# Design review of a minibinder against a bacterial cytoplasmic protein

The target is a cytoplasmic protein, or possibly one domain of it, from the bacterial candidate phyla.

Target sequence: MSSMNPADLKMDAASLYREEVYTDRKIGTIRVMTPVTALGGPDSSRPVVYIGETQLLTSGGLLPLAFQIEAATLAEAVEKFAAGASEAVERTRREIERLHREASSSIITPDRIPGGFDPMGGPGGMPPGGKIRLR

The site spans several strands, nearby loops and a helix, offering hydrophobic side chains, exposed backbone and some charged residues. The binder is a helical miniprotein of 65 residues.

Starting binder sequence: SEEFEELLLALFREAVRRARRARGDDPARIIAYEMARHILQRAERYGEGGLSYEEMREEFRRLRQ

Predicted structure:
């Protein structure tokens, strides 16, 4: 029944990152994922990833958002943050609308297997036309 | 609120789906993984999600494997 395998707790040395977090304590956060070897040195076989993090104000609260920033330096990521955040907000708004629409029509969709049995009785949980803001 | 918790769950599931579709070394997987992790952490920190929090925690654990 319950079987905890110690191998399930092994850290993957080939997947290590040095993680650095930078924030202006107002608009958001930039997380830099720098790949490293098991000895802590640079691993040039994997890309450095810059992740922008912000919050989207919805009628129900602040929604966390994460998005990739195409950058080679922290300064570049800072310069590109606003554009990346704006794109992520718009993408998330469209995604919420799509998920809401699919939940409302999942029973009737001919292209779907009819075995989906998690229909919600109400309309989706997100009101149409909800206001979107960056934090 | 219950509506916000449903939104968090829906967005979490989308992030997990994207992370599963992406190849292991693709930055898109990292982004999707981080989005899922942030939603889970928010649910834990503010007590949001209720029963959905346990579901999200289990799904996130499986994503790591």
């Amino acid at each position: 029944m319950s079987s905890m395998n110690p191998a399930d707790l092994k850290m993957d040395a080939a997947s290590l990152y040095r993680e650095e977090v930078y924030t202006d304590r107002k608009i958001g956060t930039i997380r830099v994922m720098t790949p490293v070897t098991a000895l802590g040195g640079p691993d040039s076989s994997r890309p450095v990833v810059y992740i922008g993090e912000t919050q989207l104000l919805t009628s129900g609260g602040l929604l966390p958002l994460a998005f990739q920033i195409e950058a080679a330096t922290l300064a570049e990521a800072v310069e590109k943050f606003a554009a990346g955040a704006s794109e992520a907000v718009e993408r998330t708004r469209r995604e919420i609308e799509r998920l809401h629409r699919e939940a409302s029509s999942s029973i009737i969709t001919p292209d779907r297997i009819p075995g989906g049995f998690d229909p919600m009785g109400g309309p989706g949980g997100m009101p149409p036309g909800g206001k979107i803001r960056l934090r | 609120s219950e509506e916000f918790e449903e939104l968090l769950l829906a967005l979490f599931r989308e992030a997990v789906r994207r992370a599963r579709r992406a190849r292991g070394d693709d930055p898109a997987r990292i982004i999707a993984y981080e989005m899922a992790r942030h939603i889970l952490q928010r649910a834990e920190r503010y007590g949001e999600g209720g029963l959905s929090y346990e579901e999200m925690r289990e799904e996130f654990r499986r994503l790591r494997q």

At the start, binder helix 1 runs from target G60 and G61 to the helix carrying target E95, I96 and L99. Binder helix 2 crosses the strands, covering target V49, I51 and P64 to Q68.

Every structure and binding outcome here comes from prediction, and nothing has been measured. Each mutant is made from, and compared with, the best design so far, called the parent sequence. Residues belong to the binder unless marked as the target's.

1. E3D/F4S alters the start of helix 1, where E3 has no steady partner and F4 lies against target G60 and G61. Computed binding goes down sharply, and the parent sequence stays. The mutant cannot be placed reliably on the target. Glycines leave backbone open to a flat ring, so losing F4 is the likelier cause, although the substitutions are not tested separately.

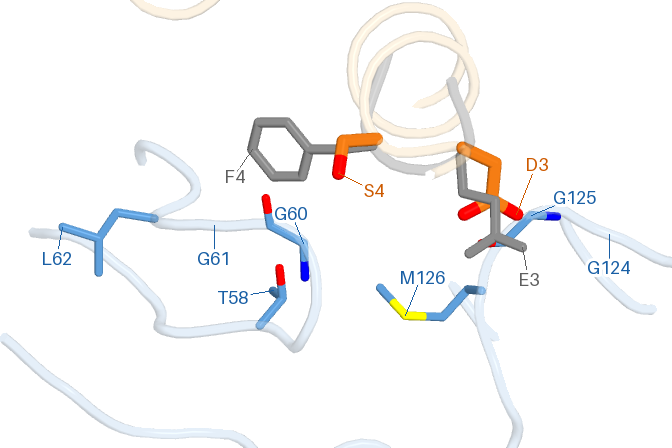
E3D/F4S laid onto the parent's pose near target G60 and G61, with old side chains gray, new ones orange and target residues blue. The close-ups each come from a single predicted structure, whose polar contacts are dashed; some don't hold up in repeat predictions, and the text doesn't count them.

2. A10H/E34Q replaces an alanine touching target L99 and a glutamate resting on target I51, close to the acidic target E19 and E53. Predicted affinity increases, and both substitutions are carried forward. H10 keeps the leucine contact and hydrogen-bonds to target E95, while Q34 stays on target I51. E14 loses its packing on target E95 and its salt bridge to target R98. The new hydrogen bond, reduced charge repulsion or both may outweigh that loss.

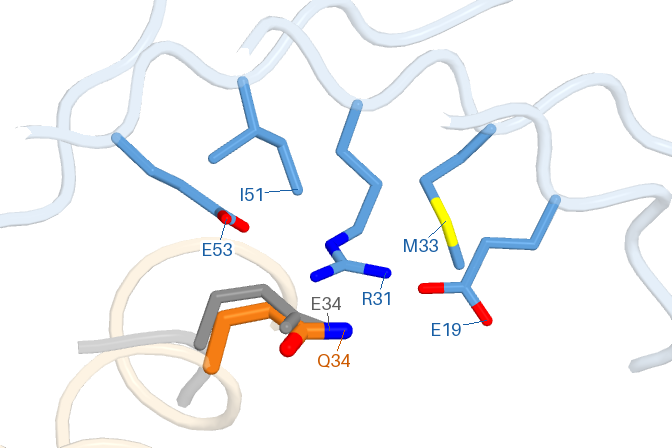
E34Q among target E19, R31, I51 and E53.

3. M35Q changes a helix 2 residue lying along target P64, L65 and A66. The mutant is predicted to bind more tightly and becomes the parent sequence. In a shifted pose, Q35 hydrogen-bonds to the backbone of target P64 and A66. Glutamine has roughly the reach of methionine, and its amide probably satisfies backbone groups that methionine only covers.

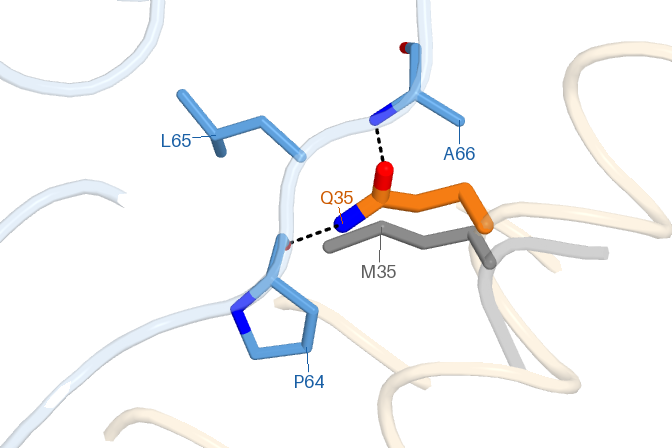
M35Q beside target P64, L65 and A66.

4. H10V/R37E replaces the histidine bonded to target E95 and an arginine that now forms a salt bridge with target E19, near target R31. The predicted effect is strongly negative, so neither is kept. The binder shifts, V10 touches only target L99, and E37 has no steady contact. Either lost polar interaction could matter, as could adding an acid near target E19.

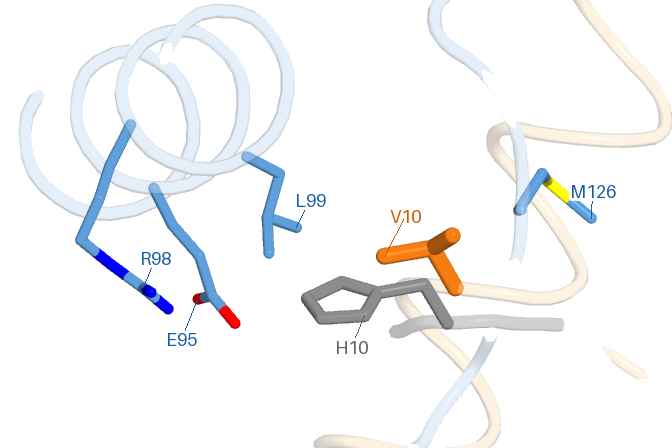
H10V near target E95, R98 and L99.

5. I30V/I39L alters two helix 2 isoleucines: I30 sits on target Y17 and V49, and I39 grazes target P64. Computed binding is about the same, and the parent sequence stays. With a shift in pose, V30 meets target M33 and V49, and L39 settles on target P64. Hydrophobic contact seems to be redistributed without net benefit.

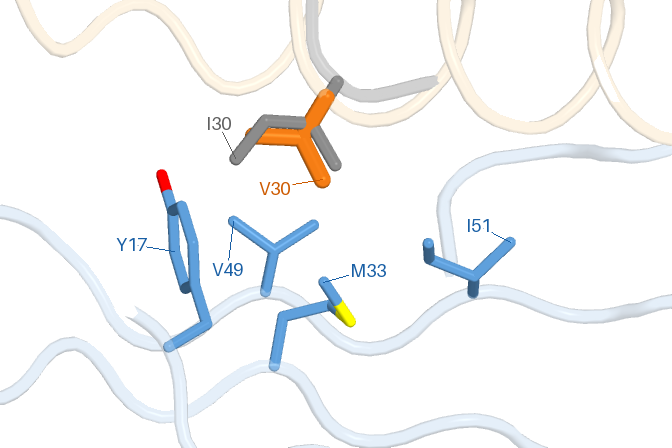
I30V among target Y17, M33, V49 and I51.

6. E48D/G49D falls in a loop, where E48 has no steady partner and G49 only brushes target R133. Predicted affinity holds level, and the pair is dropped. The pose moves, but neither aspartate engages the target, which suggests that this loop contributes little to the interface.

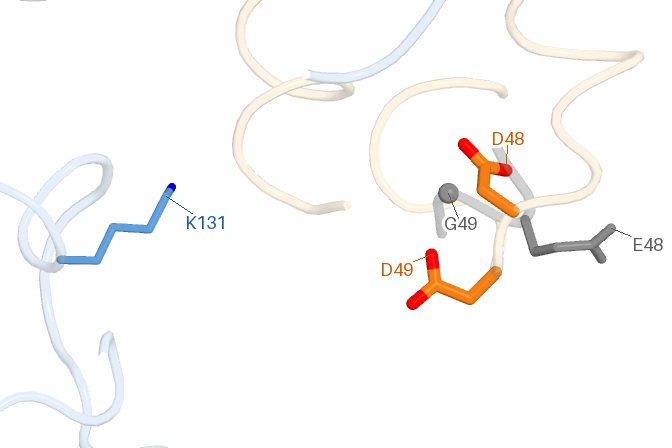
E48D/G49D with target K131.

7. L11Y/R37N replaces a leucine touching target L63 and the arginine paired with target E19. The predicted effect is neutral, leaving the parent sequence in place. In a shifted pose, Y11 also reaches target T92, E95 and I96 and hydrogen-bonds to the glutamate. N37 loses the salt bridge, and H10 no longer packs against target E95, so gains and losses may cancel.

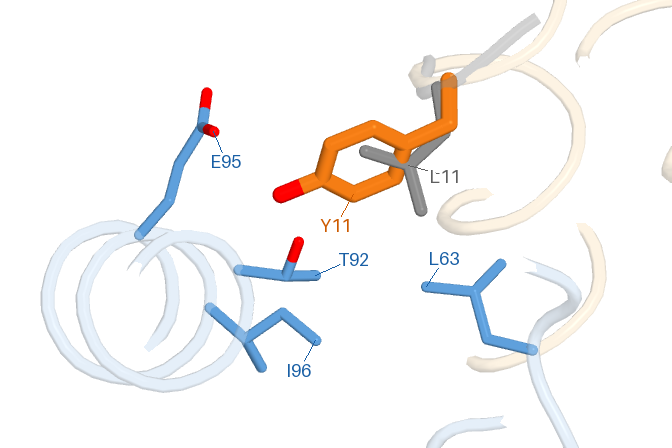
L11Y among target L63, T92, E95 and I96.

8. E14A removes a negative charge close to target E95. Computed binding hardly changes, and E14 is retained. The pose shifts, and A14 makes no steady contact. Repulsion here appears to cost little, perhaps because water screens the charges.

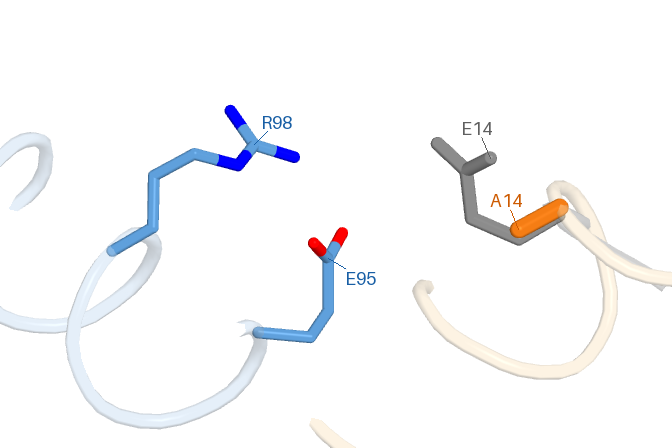
E14A near target E95 and R98.

9. D25E/S52N changes a loop aspartate that skims target P47 and a helix 3 serine with no steady partner. Predicted affinity is essentially unchanged, and neither is kept. The pose shifts and the longer E25 forms a salt bridge with target R46, while N52 stays free. A peripheral ion pair may only just repay the cost of shedding water.

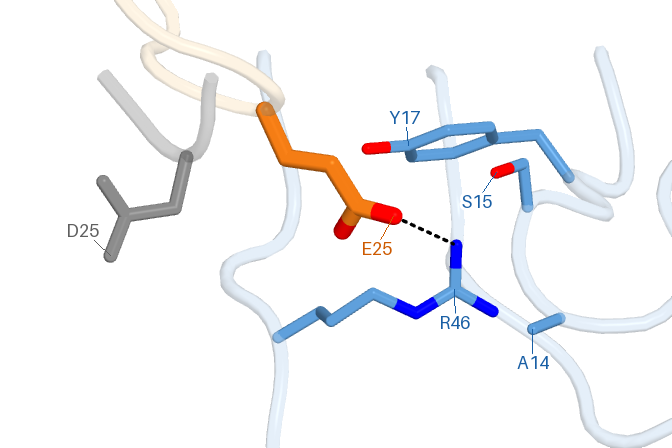
D25E near target S15, Y17 and R46.

10. I31V/H38N shortens two helix 2 side chains. I31 lies on target I51, F67 and Q68, while H38 hydrogen-bonds to target E53 and touches target P64. The pair is predicted to stabilize the complex and joins the parent sequence. V31 keeps the same partners, and N38 keeps only target P64. The pose shifts, so smaller side chains may let the helix seat better, but the contacts alone do not explain the gain.

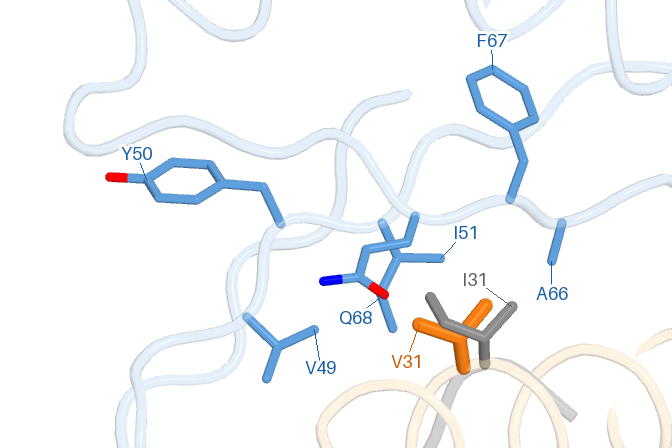
I31V among target I51, F67 and Q68.

11. F4N/R37K replaces the ring on target G60 and G61 and an arginine that now only grazes target E19. Computed binding stays level, and the parent sequence is unchanged. N4 still covers both glycines, K37 is free, and N38 leaves target P64. S1 gains a hydrogen bond to the backbone of target G60, and L7 and L8 reach target L63, possibly compensating for the missing ring.

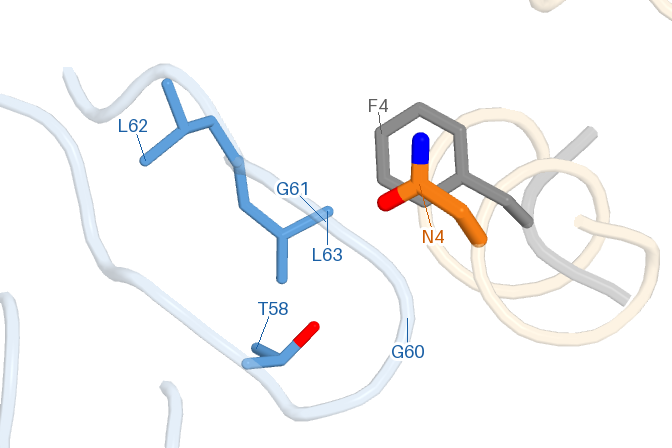
F4N beside target G60, G61, L62 and L63.

12. Q34E/E54R restores the acid at a position touching target R31 and I51, and reverses a helix 3 charge that has no steady partner. The predicted effect is negligible, and the mutant is set aside. E34 again lies near target E19 and E53, but now forms a salt bridge with target R31 that may offset the repulsion. R54 does not engage the target.

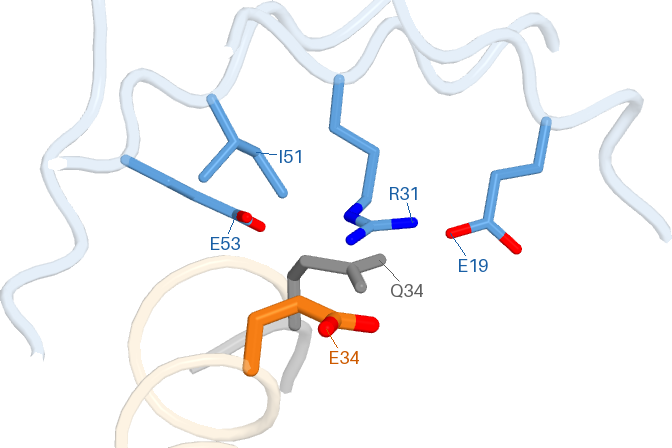
Q34E among target E19, R31, I51 and E53.

13. L11I/R64H changes the leucine on target L63 and a tail arginine in slight contact with target D8. Predicted affinity remains about the same, so neither is adopted. I11 touches the same leucine, H64 is free, and I39 gains contact with target P64. The isomer apparently does much the same job as L11.

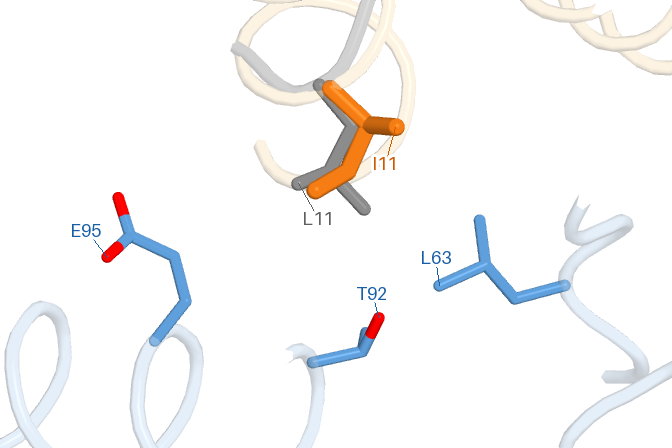
L11I near target L63, T92 and E95.

14. E14H/Q65K replaces the acid near target E95 and the terminal glutamine, which hydrogen-bonds to target D8. The mutant is predicted to bind about as tightly as the parent sequence, which stays. H14 only brushes target E95, and K65 loses the hydrogen bond. As with E14A, removing this like charge brings no evident benefit.

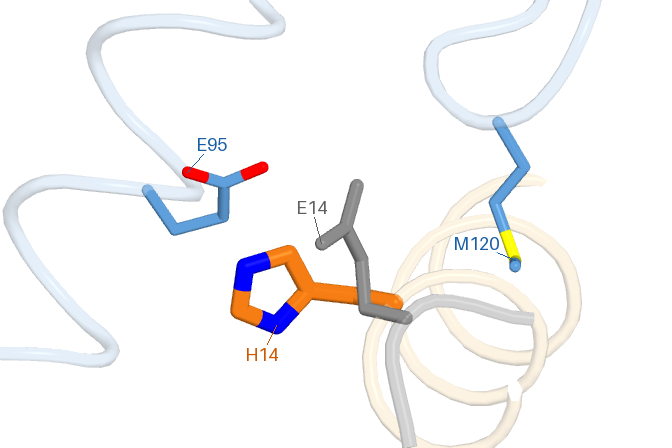
E14H with target E95 and M120.

15. I30V/R42A trims I30, now on target Y17 and M33, and R42, which touches target P64 and hydrogen-bonds to the backbone of target L62. Computed binding is little changed, and the pair is not kept. V30 moves to target M33 and V49, while A42 retains only the proline contact. The arginine's hydrogen bond seems dispensable in this setting.

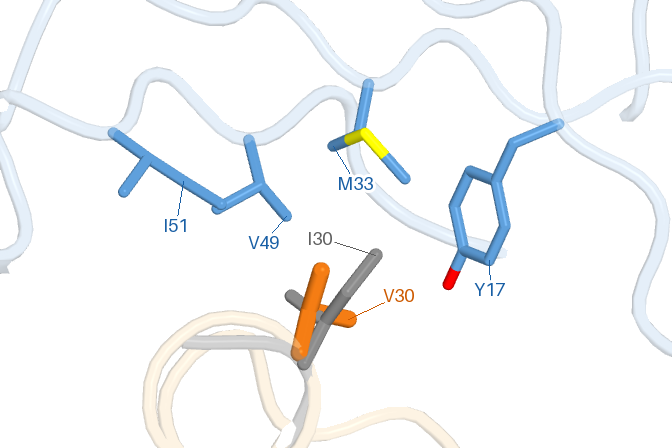
I30V, from I30V/R42A, with target Y17, M33 and V49.

16. I30V alone removes a methyl group from the side chain on target Y17 and M33. The predicted effect is neutral, and the parent sequence stays. V30 keeps target M33 and exchanges target Y17 for V49, apparently an even trade.

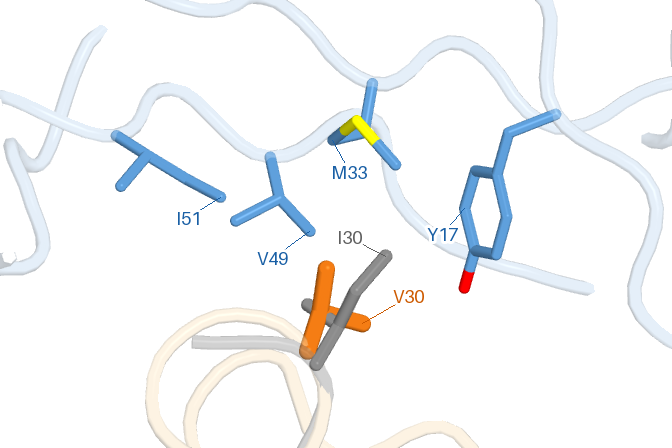
I30V with target Y17, M33, V49 and I51.

17. I30V/E54R combines the same trimming beside target Y17 and M33 with the charge reversal at the unengaged helix 3 position. Predicted affinity increases, and both are carried forward. V30 again touches target M33 and V49, and R54 has no steady partner. Comparison with mutant 16 points to E54R, yet it brings no gain alongside Q34E. The contacts do not explain this, and an indirect electrostatic effect is only a possibility.

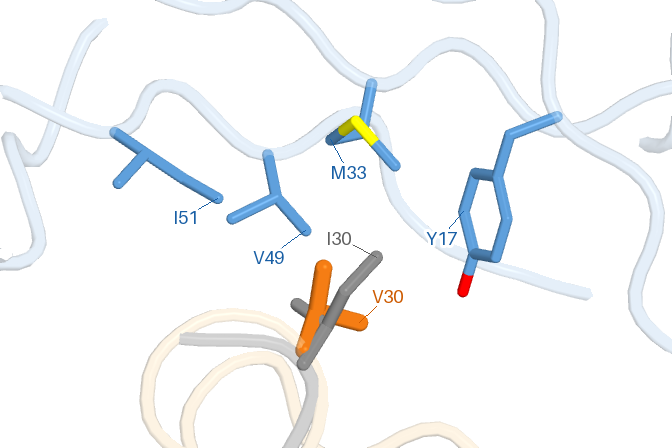
I30V, from I30V/E54R, with target Y17, M33 and V49.

18. L11F/A19H/I39L/E48P changes L11 on target L63, I39 at the edge of target P64, and two residues without steady contacts. Computed binding goes up, making this the parent sequence. F11 bridges target L63 to target T92, E95 and I96, and L39 rests on target P64, while H19 and P48 stay free. F4 trades target L63 for L62, and L7 reaches target T58. The ring plausibly fills space between strand and helix, but tyrosine here and L39 each made similar contacts in neutral mutants, so no single substitution can take the credit.

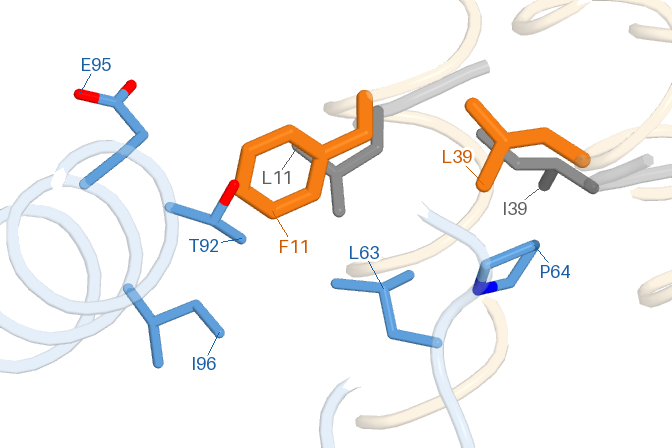
L11F and I39L with target L63, P64, T92, E95 and I96.

19. F4Q/L7N/F11V/R37E replaces F4 on target G60 to L62, L7 on target T58 and I96, F11 between target L63 and the target helix, and R37, which skims target E19. The mutant is predicted to bind more weakly and is discarded. Q4, N7 and E3 hydrogen-bond to target L62, H100 and S59, respectively. However, V11 scarcely reaches the target, E37 is free, and H10 loses its hold on target E95. The new polar contacts probably fail to replace the lost packing and histidine bond.

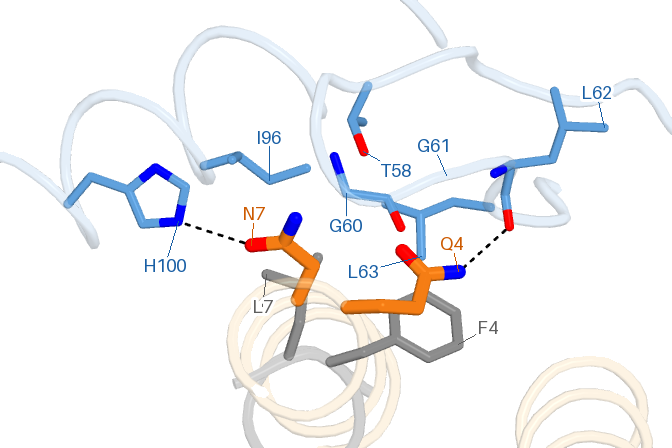
F4Q and L7N near target G60, G61, L62, I96 and H100.

The best design is mutant 18, which carries A10H/L11F/A19H/I30V/I31V/E34Q/M35Q/H38N/I39L/E48P/E54R. Its computed binding is far better than that of the start, and its interface is predicted with confidence.

Final binder sequence: SEEFEELLLHFFREAVRRHRRARGDDPARVVAYQQARNLLQRAERYGPGGLSYREMREEFRRLRQ

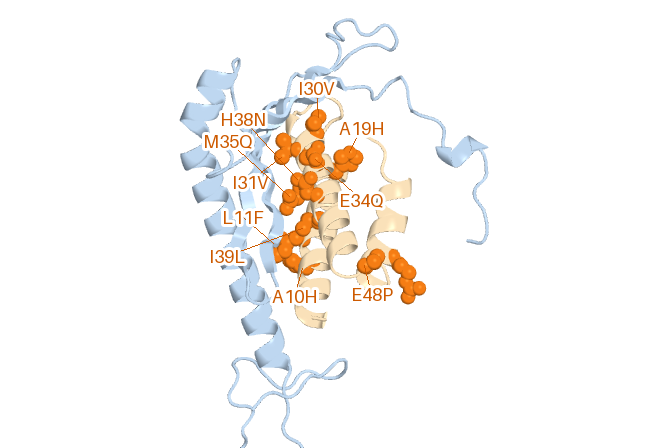
The final complex, with the target pale blue, the binder pale orange and side chains that differ from the start as orange spheres.

On helix 2, the predictions favor glutamine at position 35, bonding to the backbone of target P64 and A66; this is the only gain made by a lone substitution. Compact hydrophobic residues at 27, 30 and 31 cover the patch around target V49 and I51, while N38, L39 and R42 gather around target P64. Neutral Q34 suits its mixed-charge surroundings, although glutamate is tolerated when it pairs with target R31.

On helix 1, the predictions favor a residue at 4 that covers target G60 and G61, with phenylalanine retained and asparagine tolerated. They also favor leucine at 7, histidine at 10 bonding to target E95, and a sizeable hydrophobic residue at 11, with phenylalanine reaching from target L63 to I96.

The substitutions to avoid, each seen only in combination, are serine at 4, valine at 10, glutamate at 37, and polar or smaller residues at 4, 7 and 11 together. Removing the charge at 14 or adding a peripheral salt bridge at 25 offers little predicted benefit.